Side-chain replacements in a minibinder against a DUF596 domain-containing protein

The starting design is a helical minibinder of 77 residues that rests its first two helices against a DUF596 domain-containing protein from Alcaligenaceae.

Target sequence: MKIYEDIPENVMTDLLEAVEGSSADAMWTYIREDIPGVSSCTYDERRNYYLSVMYQLMKAGRLKIAFNNTFWEGTIEEQLQRYSDRWPNDENCLFKADFQLIENPDDGGLYFWAKGCFVWIYEDGFEEWTN

Starting design: SKKEDIAFEAKEAIFSSTEQAKIVPEATLDRVRKRIKKLERIKGELVKHNVSEEKVKQVNDLLAIFKAAEAEKEAAQ

The two are predicted to dock like this:
């Protein structure tokens, strides 16, 4: 896992305005399609970019990770390492309509590979849970 | 497909906005305005790509709720 420290503030501002309140798939799609130069990067480089954005949002107190009504424990760095370790290395394994999901070939069911979803934290203290 | 991506995002936003509408009296004006902006963007995508008339109607119903809340909160300032 590599955390980029040089993401411009204007990029972070535009991203937050576009994806705040949305699932992690919206953020992955925005990074892939709407940040100049990122669409030509490797899958690994896009993953590192995504994790770097998560780091900044979590450090700013704007984002938390949760699953089954339970916030993830540990430091931000431990949580991001967990997310990174669970992330499938083969992009083709990801469900096309929502990158958070992987299809289990045994039963055809869709499962969150990270077992962690976004919870957005607003200035009034409202917590918006995503699935 | 592009239509499928938009339909999925709209489904998630409709669910989330329906839950927020239950507690809109407790929301700040800023959070209400953010929700309106999100719903208007999603409506635009649904219409532009001809995704679903039913989802457009659901989004319009939600917009009416949040826009009424916005007006009430602005009047209370």
């Amino acid at each position: 896992m590599k955390i980029y420290e040089d993401i411009p503030e204007n990029v972070m501002t535009d991203l937050l305005e576009a994806v705040e309140g949305s699932s992690a798939d919206a953020m992955w799609t925005y990074i892939r399609e709407d940040i100049p130069g990122v669409s030509s990067c490797t899958y690994d480089e896009r993953r590192n970019y995504y994790l770097s954005v998560m780091y900044q949002l979590m450090k700013a107190g704007r984002l938390k990770i949760a699953f089954n009504n339970t916030f993830w424990e540990g430091t931000i760095e431990e949580q991001l390492q967990r997310y990174s370790d669970r992330w499938p290395n083969d992009e083709n394994c990801l469900f096309k309509a929502d990158f958070q999901l992987i299809e289990n070939p045994d039963d055809g069911g869709l499962y969150f590979w990270a077992k962690g979803c976004f919870v957005w934290i607003y200035e009034d203290g409202f917590e918006e849970w995503t699935n | 497909s592009k239509k499928e991506d938009i339909a999925f995002e709209a489904k998630e936003a409709i669910f989330s906005s329906t839950e927020q509408a239950k507690i809109v009296p407790e929301a700040t004006l800023d959070r209400v305005r953010k929700r309106i902006k999100k719903l208007e963007r999603i409506k635009g995508e649904l219409v532009k790509h001809n995704v679903s008339e039913e989802k457009v109607k659901q989004v319009n119903d939600l917009l009416a709720i949040f826009k009424a809340a916005e007006a009430e909160k602005e009047a209370a300032q």

On binder helix 1, F8 lies against target D98, E12 hydrogen-bonds to target S23, and S16, Q20 and I23 meet the target strand bearing F126 and E128. On helix 2, R31, K34, R35 and K37 form salt bridges with target D124, E20, E128 and E17, respectively. All structures and binding outcomes here come from computation, not measurement. Each variant is made from, and compared with, the best design so far, called the reference.

1. When E9M/Q20A is put into the binder, predicted affinity falls. In the reference, E9 only grazes target S22, whereas Q20 lies against target F126 and hydrogen-bonds to E128. Alanine cannot make that bond, which may explain the loss, but the variant has no reliable placement to confirm this.

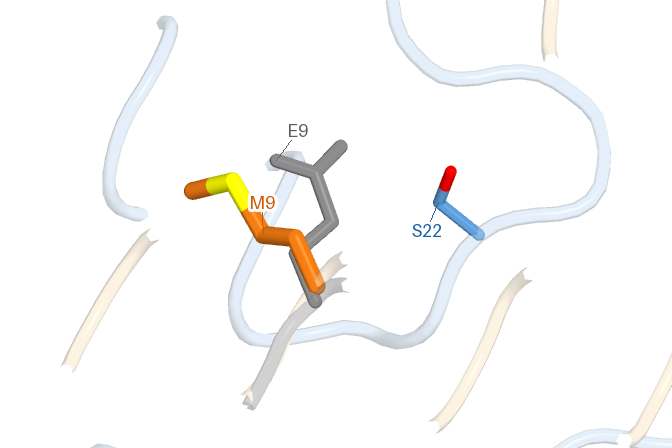
E9M near target S22, overlaid on the reference pose, with the old side chain gray, the new one orange and target residues blue. Dashes in these pictures mark polar contacts in a single prediction; the text goes by what most predictions agree on, which may be fewer bonds.

2. With F8L/R35Y, modelled binding goes down. Leucine shrinks the side chain that meets target D98, and tyrosine removes the charge that pairs with target E128. The lost salt bridge is a plausible cause, although the bound arrangement is uncertain and the two effects cannot be separated.

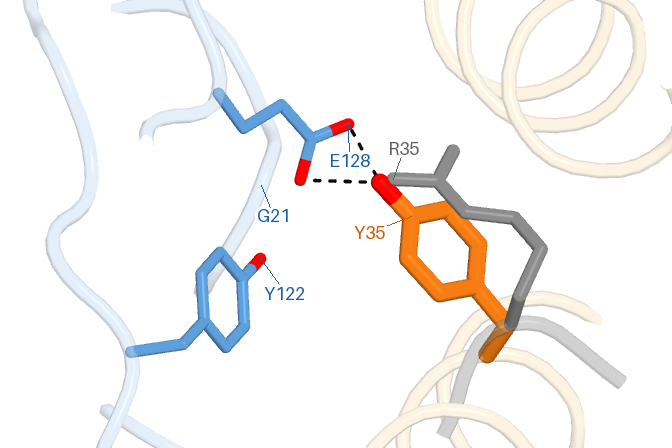
R35Y with target G21, Y122 and E128.

3. Following R35K/R41K, the binder is expected to hold the target less tightly. Both helix 2 positions stay positive, yet no dependable pose emerges. Since binder R41 only brushes target A18 and S22, one reading is that lysine at 35 lacks the reach or geometry that arginine offers target E128.

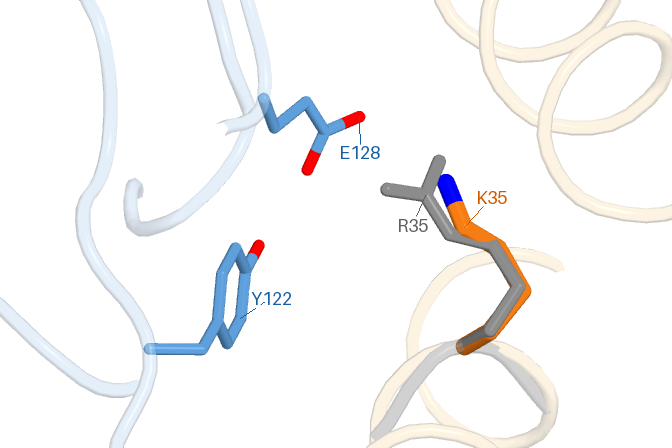
R35K overlaid on the reference pose, with target Y122 and E128.

4. Taken as a pair, E9L/E12D appears to favor predicted binding strongly, and the variant becomes the reference. Where E9 hardly reached the target, L9 settles against target A26 and T29, a surface suited to a nonpolar side chain. Binder D12 keeps the hydrogen bond to target S23, adds others to S22 and the S23 backbone, and no longer sits close to the negative D98. Elsewhere, binder K2 pairs with target D34 and binder D5 meets target T29 and E33, while binder F8 leaves D98 and S16 and Q20 lose their hydrogen bonds to target E128. Helix 1 seems to reseat, and either replacement could be responsible.

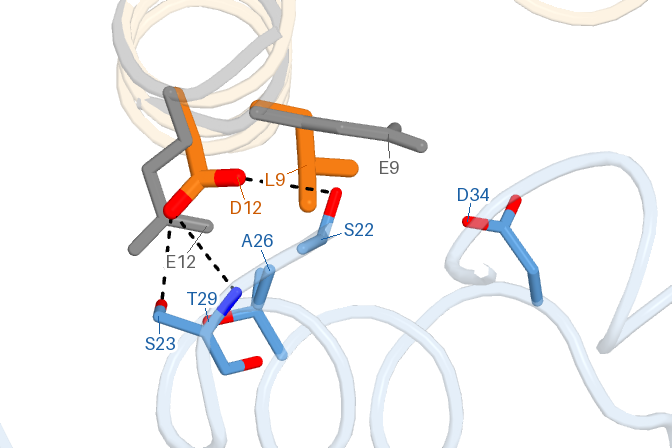
E9L/E12D with target S22, S23, A26, T29 and D34, the earlier binder overlaid on the variant's pose.

5. After K34Y/E40K, the binder shows a large loss in computed affinity and cannot be placed with confidence. In the reference, K34 bridges to target E20 and leans on Y122, while binder E40 has no steady partner. Removing the charge at 34 is therefore the likelier cause.

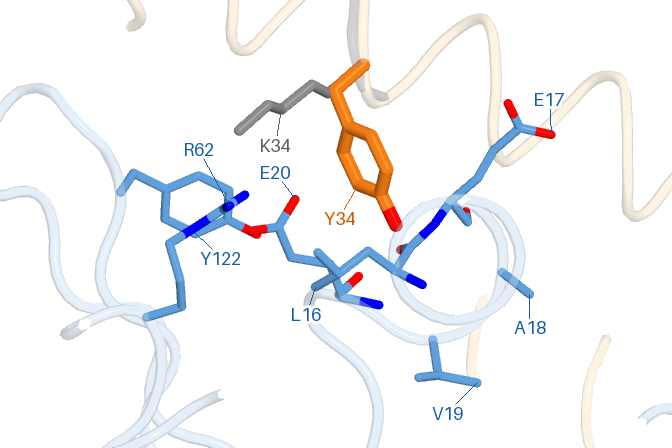
K34Y overlaid on the reference pose, with target E20, R62 and Y122.

6. Applied to this binder, F8M/D12N is predicted to be highly detrimental. Binder F8 rests on target D25 and A26 in the reference, and D12 hydrogen-bonds to target S22 and S23. A neutral amide may accept those bonds less well than a carboxylate, though the variant's own contacts are unresolved.

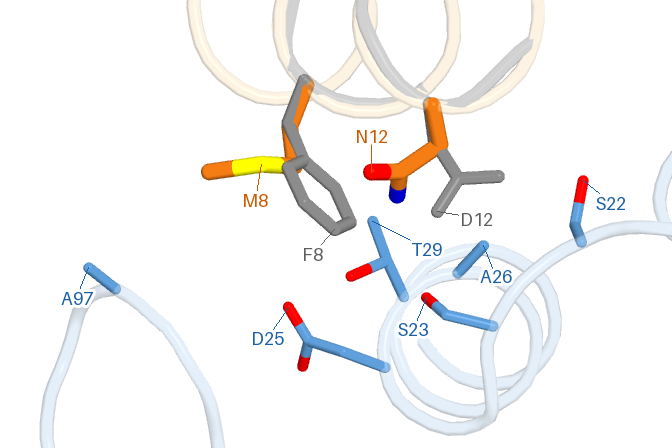
F8M/D12N overlaid on the reference pose, with target S22, S23, D25 and A26.

7. When F8K/E19K is introduced, predicted affinity rises, and both replacements pass into the reference. Binder K8 trades the ring's packing for a salt bridge with target D25 and a hydrogen bond to T29, despite the target's positive R32 nearby. Binder position 19, previously without a steady contact, now just reaches target W129. The contacts point to K8, but both replacements make the binder more positive, which may suit this acidic target.

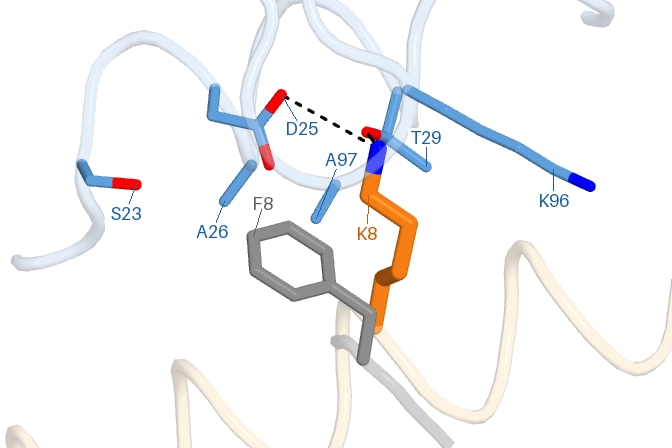
F8K with target D25, A26 and T29.

8. With R31E/R41K, computed binding drops sharply, leaving no trustworthy pose. Binder R31 lies across target Y122 and F126 and pairs with D124, which glutamate would be expected to repel. In this reference binder R41 is also well engaged, bridging to target E17 and hydrogen-bonding to Y30, so both replacements may contribute.

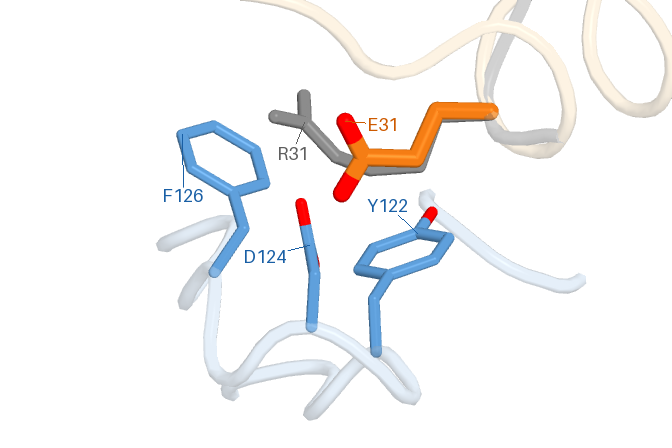
R31E overlaid on the reference pose, with target Y122, D124 and F126.

9. Following R31V/K37H, the design is predicted to bind far less tightly. Binder V31 still touches target Y122 and F126, and H37, like the lysine before it, rests on target E17. The clearest loss is the salt bridge to target D124, for which new hydrogen bonds from binder Q20 and T28 apparently do not compensate.

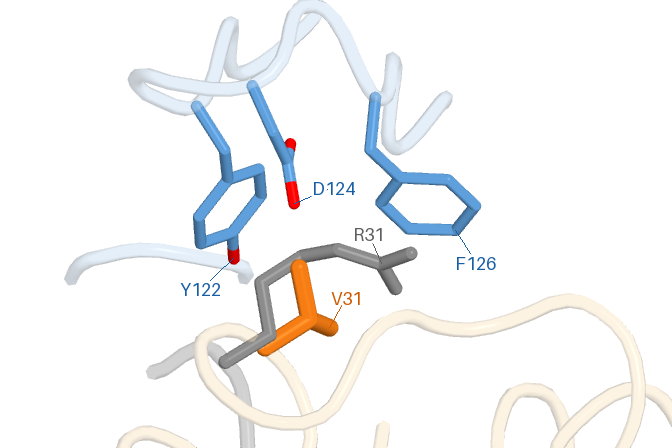
R31V with target Y122, D124 and F126.

10. Taken together, I23Y/R35T appears to disfavor modelled binding strongly. Binder Y23 keeps the contact with target F126, but the short, neutral T35 gives up the bridge to target E128 and finds no other partner. Binder K34, K38 and R41 each lose a contact too, suggesting that helix 2 loosens even as binder S16 and Q20 gain hydrogen bonds.

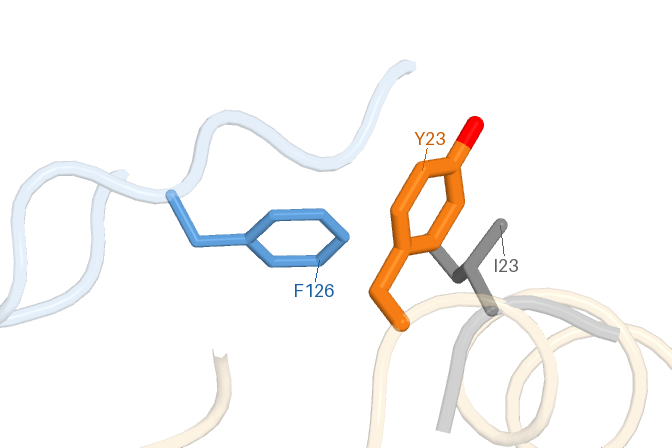
I23Y with target F126.

11. After E4Q/R31V, expected affinity lies far below that of the reference. Binder position 4 gives up only a glancing contact with target K96. Valine at 31 again keeps the aromatic contacts and loses target D124, although binder T28 gains a hydrogen bond there. Seeing this with a different accompanying replacement strengthens the inference that position 31 needs more than packing.

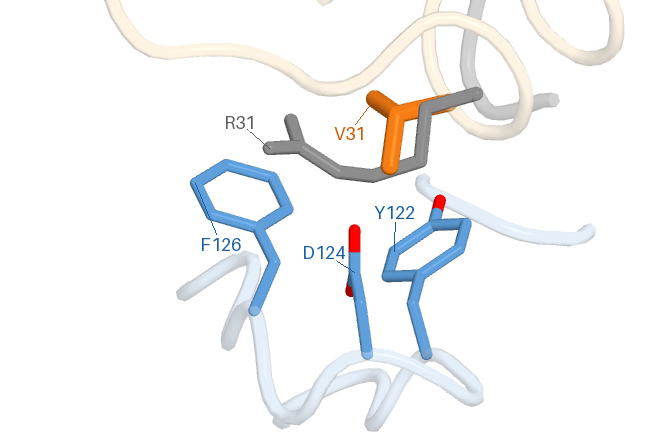
R31V beside target Y122, D124 and F126.

12. Applied to the reference, I23F/K38T is predicted to be very damaging to binding. Binder F23 still meets target F126. Binder K38 hydrogen-bonds to target S22 and the backbone of A18 and E20, whereas T38 reaches only the backbone of target E17. Binder K34 also loses its salt bridge and binder D12 its bond to S22, so the long lysine may help seat both helices.

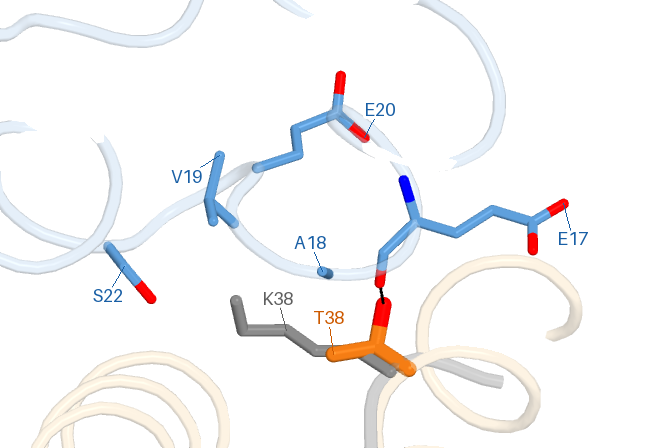
K38T with target E17, A18, E20 and S22.

13. When E4K/Q20L is put into the binder, predicted affinity roughly holds, and the reference is kept. Binder K4 has no steady contact, where glutamate scarcely met target K96. Leucine at 20 covers target F126 and E128 as glutamine does, suggesting that packing is sufficient there.

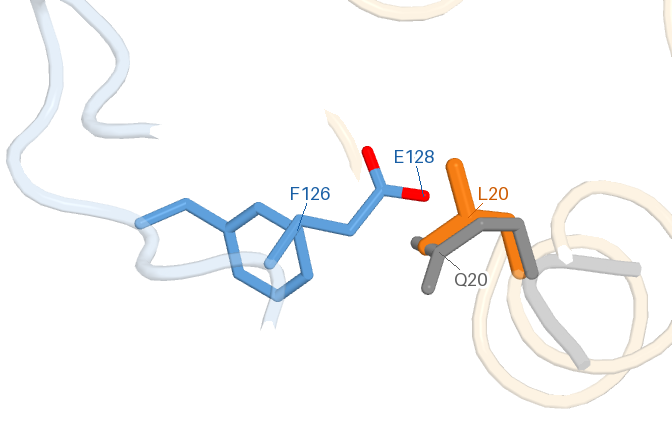
Q20L with target F126 and E128.

14. With S1N/A64E, modelled binding stays about level, and neither replacement is carried forward. Position 1 is at the binder's N terminus and position 64 is in helix 3. Neither steadily touches the target before or after, which fits the result.

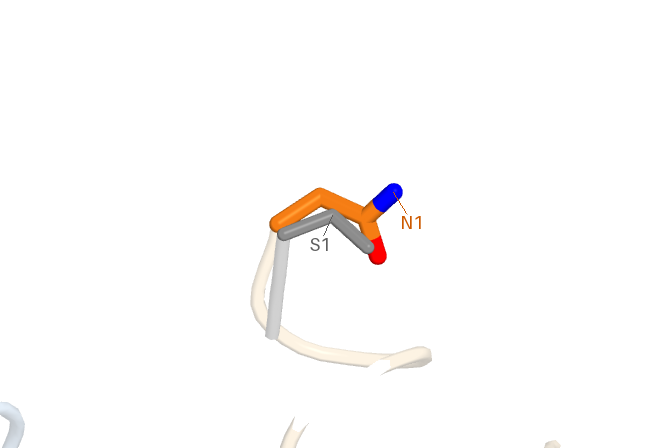
S1N, with no target residue close enough to draw.

15. Following K19I/R41S, the design is expected to bind much less tightly, and its placement becomes uncertain. Binder K19 only skims target W129, but R41 engages target E17, A18 and Y30. Serine is probably too short to replace those contacts, and each replacement also removes a positive charge.

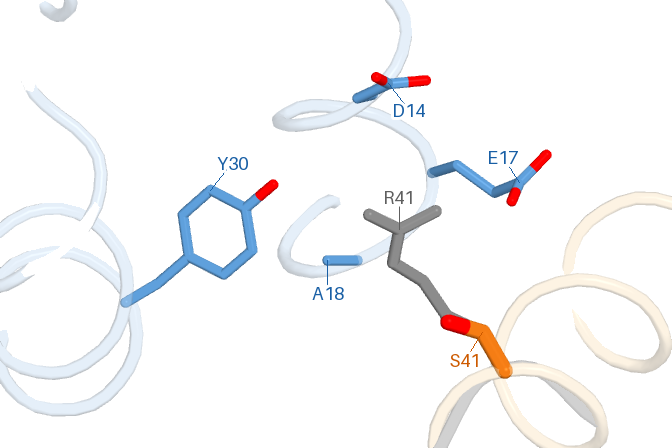
R41S overlaid on the reference pose, with target D14, E17, A18 and Y30.

16. Taken as a pair, E4N/R31E appears to weigh heavily against computed binding, with no reliable complex to inspect. Binder E4 lies at the margin, near target K96, and its replacement was tolerated in variant 13. The likelier cause is glutamate at 31, which would face the like charge of target D124.

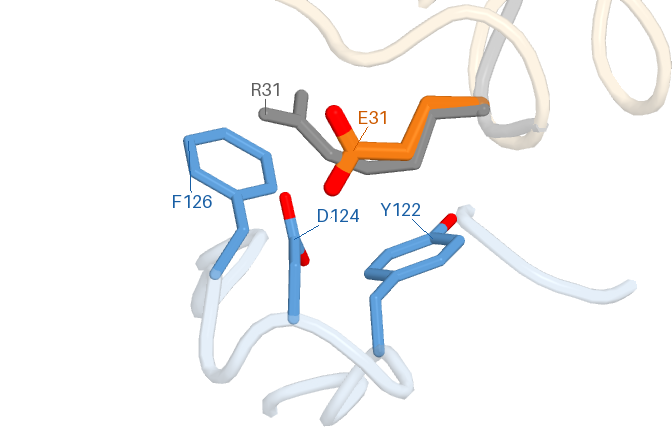
R31E overlaid on the reference pose, beside target Y122, D124 and F126.

17. After R31L/K34W, the binder shows a steep loss in predicted affinity. Hydrophobic side chains could in principle suit target Y122 and F126, but neither can replace the salt bridges to target D124 and E20. The bulk of tryptophan may add to the cost, although the pose is too uncertain to tell.

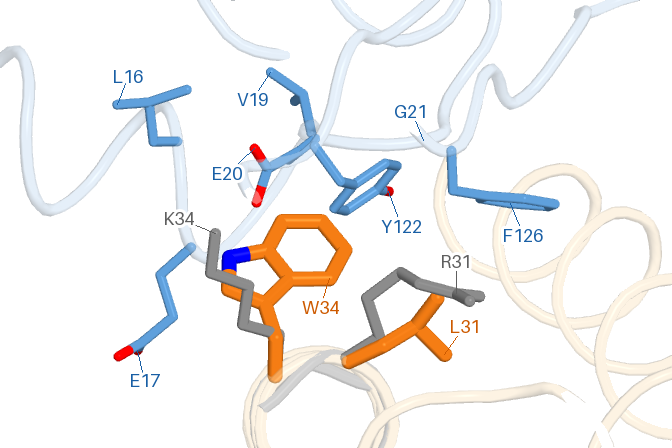
R31L/K34W overlaid on the reference pose, with target E20, Y122 and F126.

18. Applied to this binder, D12H/T28K is predicted to be severely detrimental, and no well-defined pose results. Histidine puts a larger, usually neutral ring where aspartate fits against target S22 and S23. Binder T28, in the loop before helix 2, touches target D124, where lysine would seem electrostatically acceptable, so suspicion falls mainly on position 12.

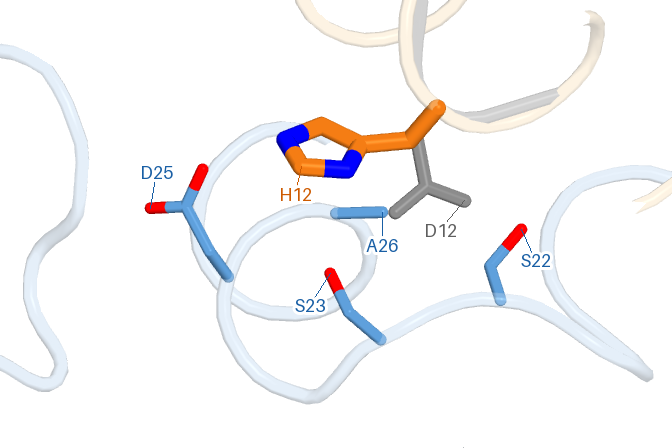
D12H overlaid on the reference pose, with target S22, S23, D25 and A26.

The best design overall is variant 7, which carries F8K/E9L/E12D/E19K. It is predicted to bind far better than the starting design, with a confidently modelled interface.

Final design: SKKEDIAKLAKDAIFSSTKQAKIVPEATLDRVRKRIKKLERIKGELVKHNVSEEKVKQVNDLLAIFKAAEAEKEAAQ

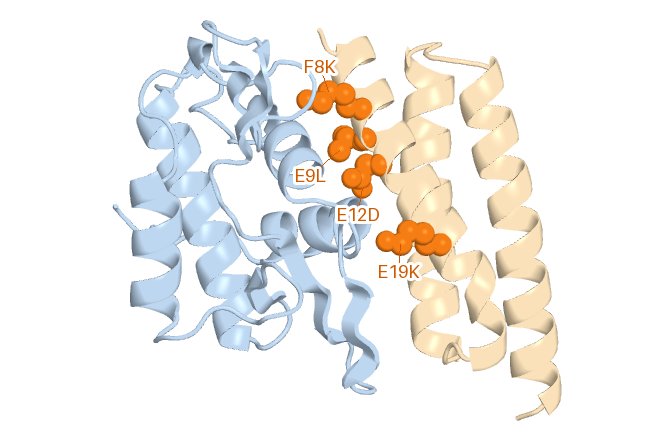
The final complex, with the target pale blue, the binder pale orange and side chains that differ from the start as orange spheres.

Against this target, the predictions favor long, positive side chains along binder helix 2. Arginine at 31 pairs with target D124 while covering Y122 and F126, lysine at 34 pairs with target E20, and arginines at 35 and 41 pair with target E128 and E17. Lysine at 38 reaches the target's backbone and S22. On helix 1, they favor aspartate at 12 for target S22 and S23, leucine at 9 for target A26 and T29, and lysine at 8 for target D25. Binder positions 20 and 23 supply packing against target F126, while 1, 4 and 64 appear tolerant.

Because every replacement comes in a pair, these assignments remain inferences. With that caution, the predictions argue against neutralizing or enlarging binder D12, and against shortening, neutralizing or reversing the basic side chains of helix 2, even where hydrophobic contact survives.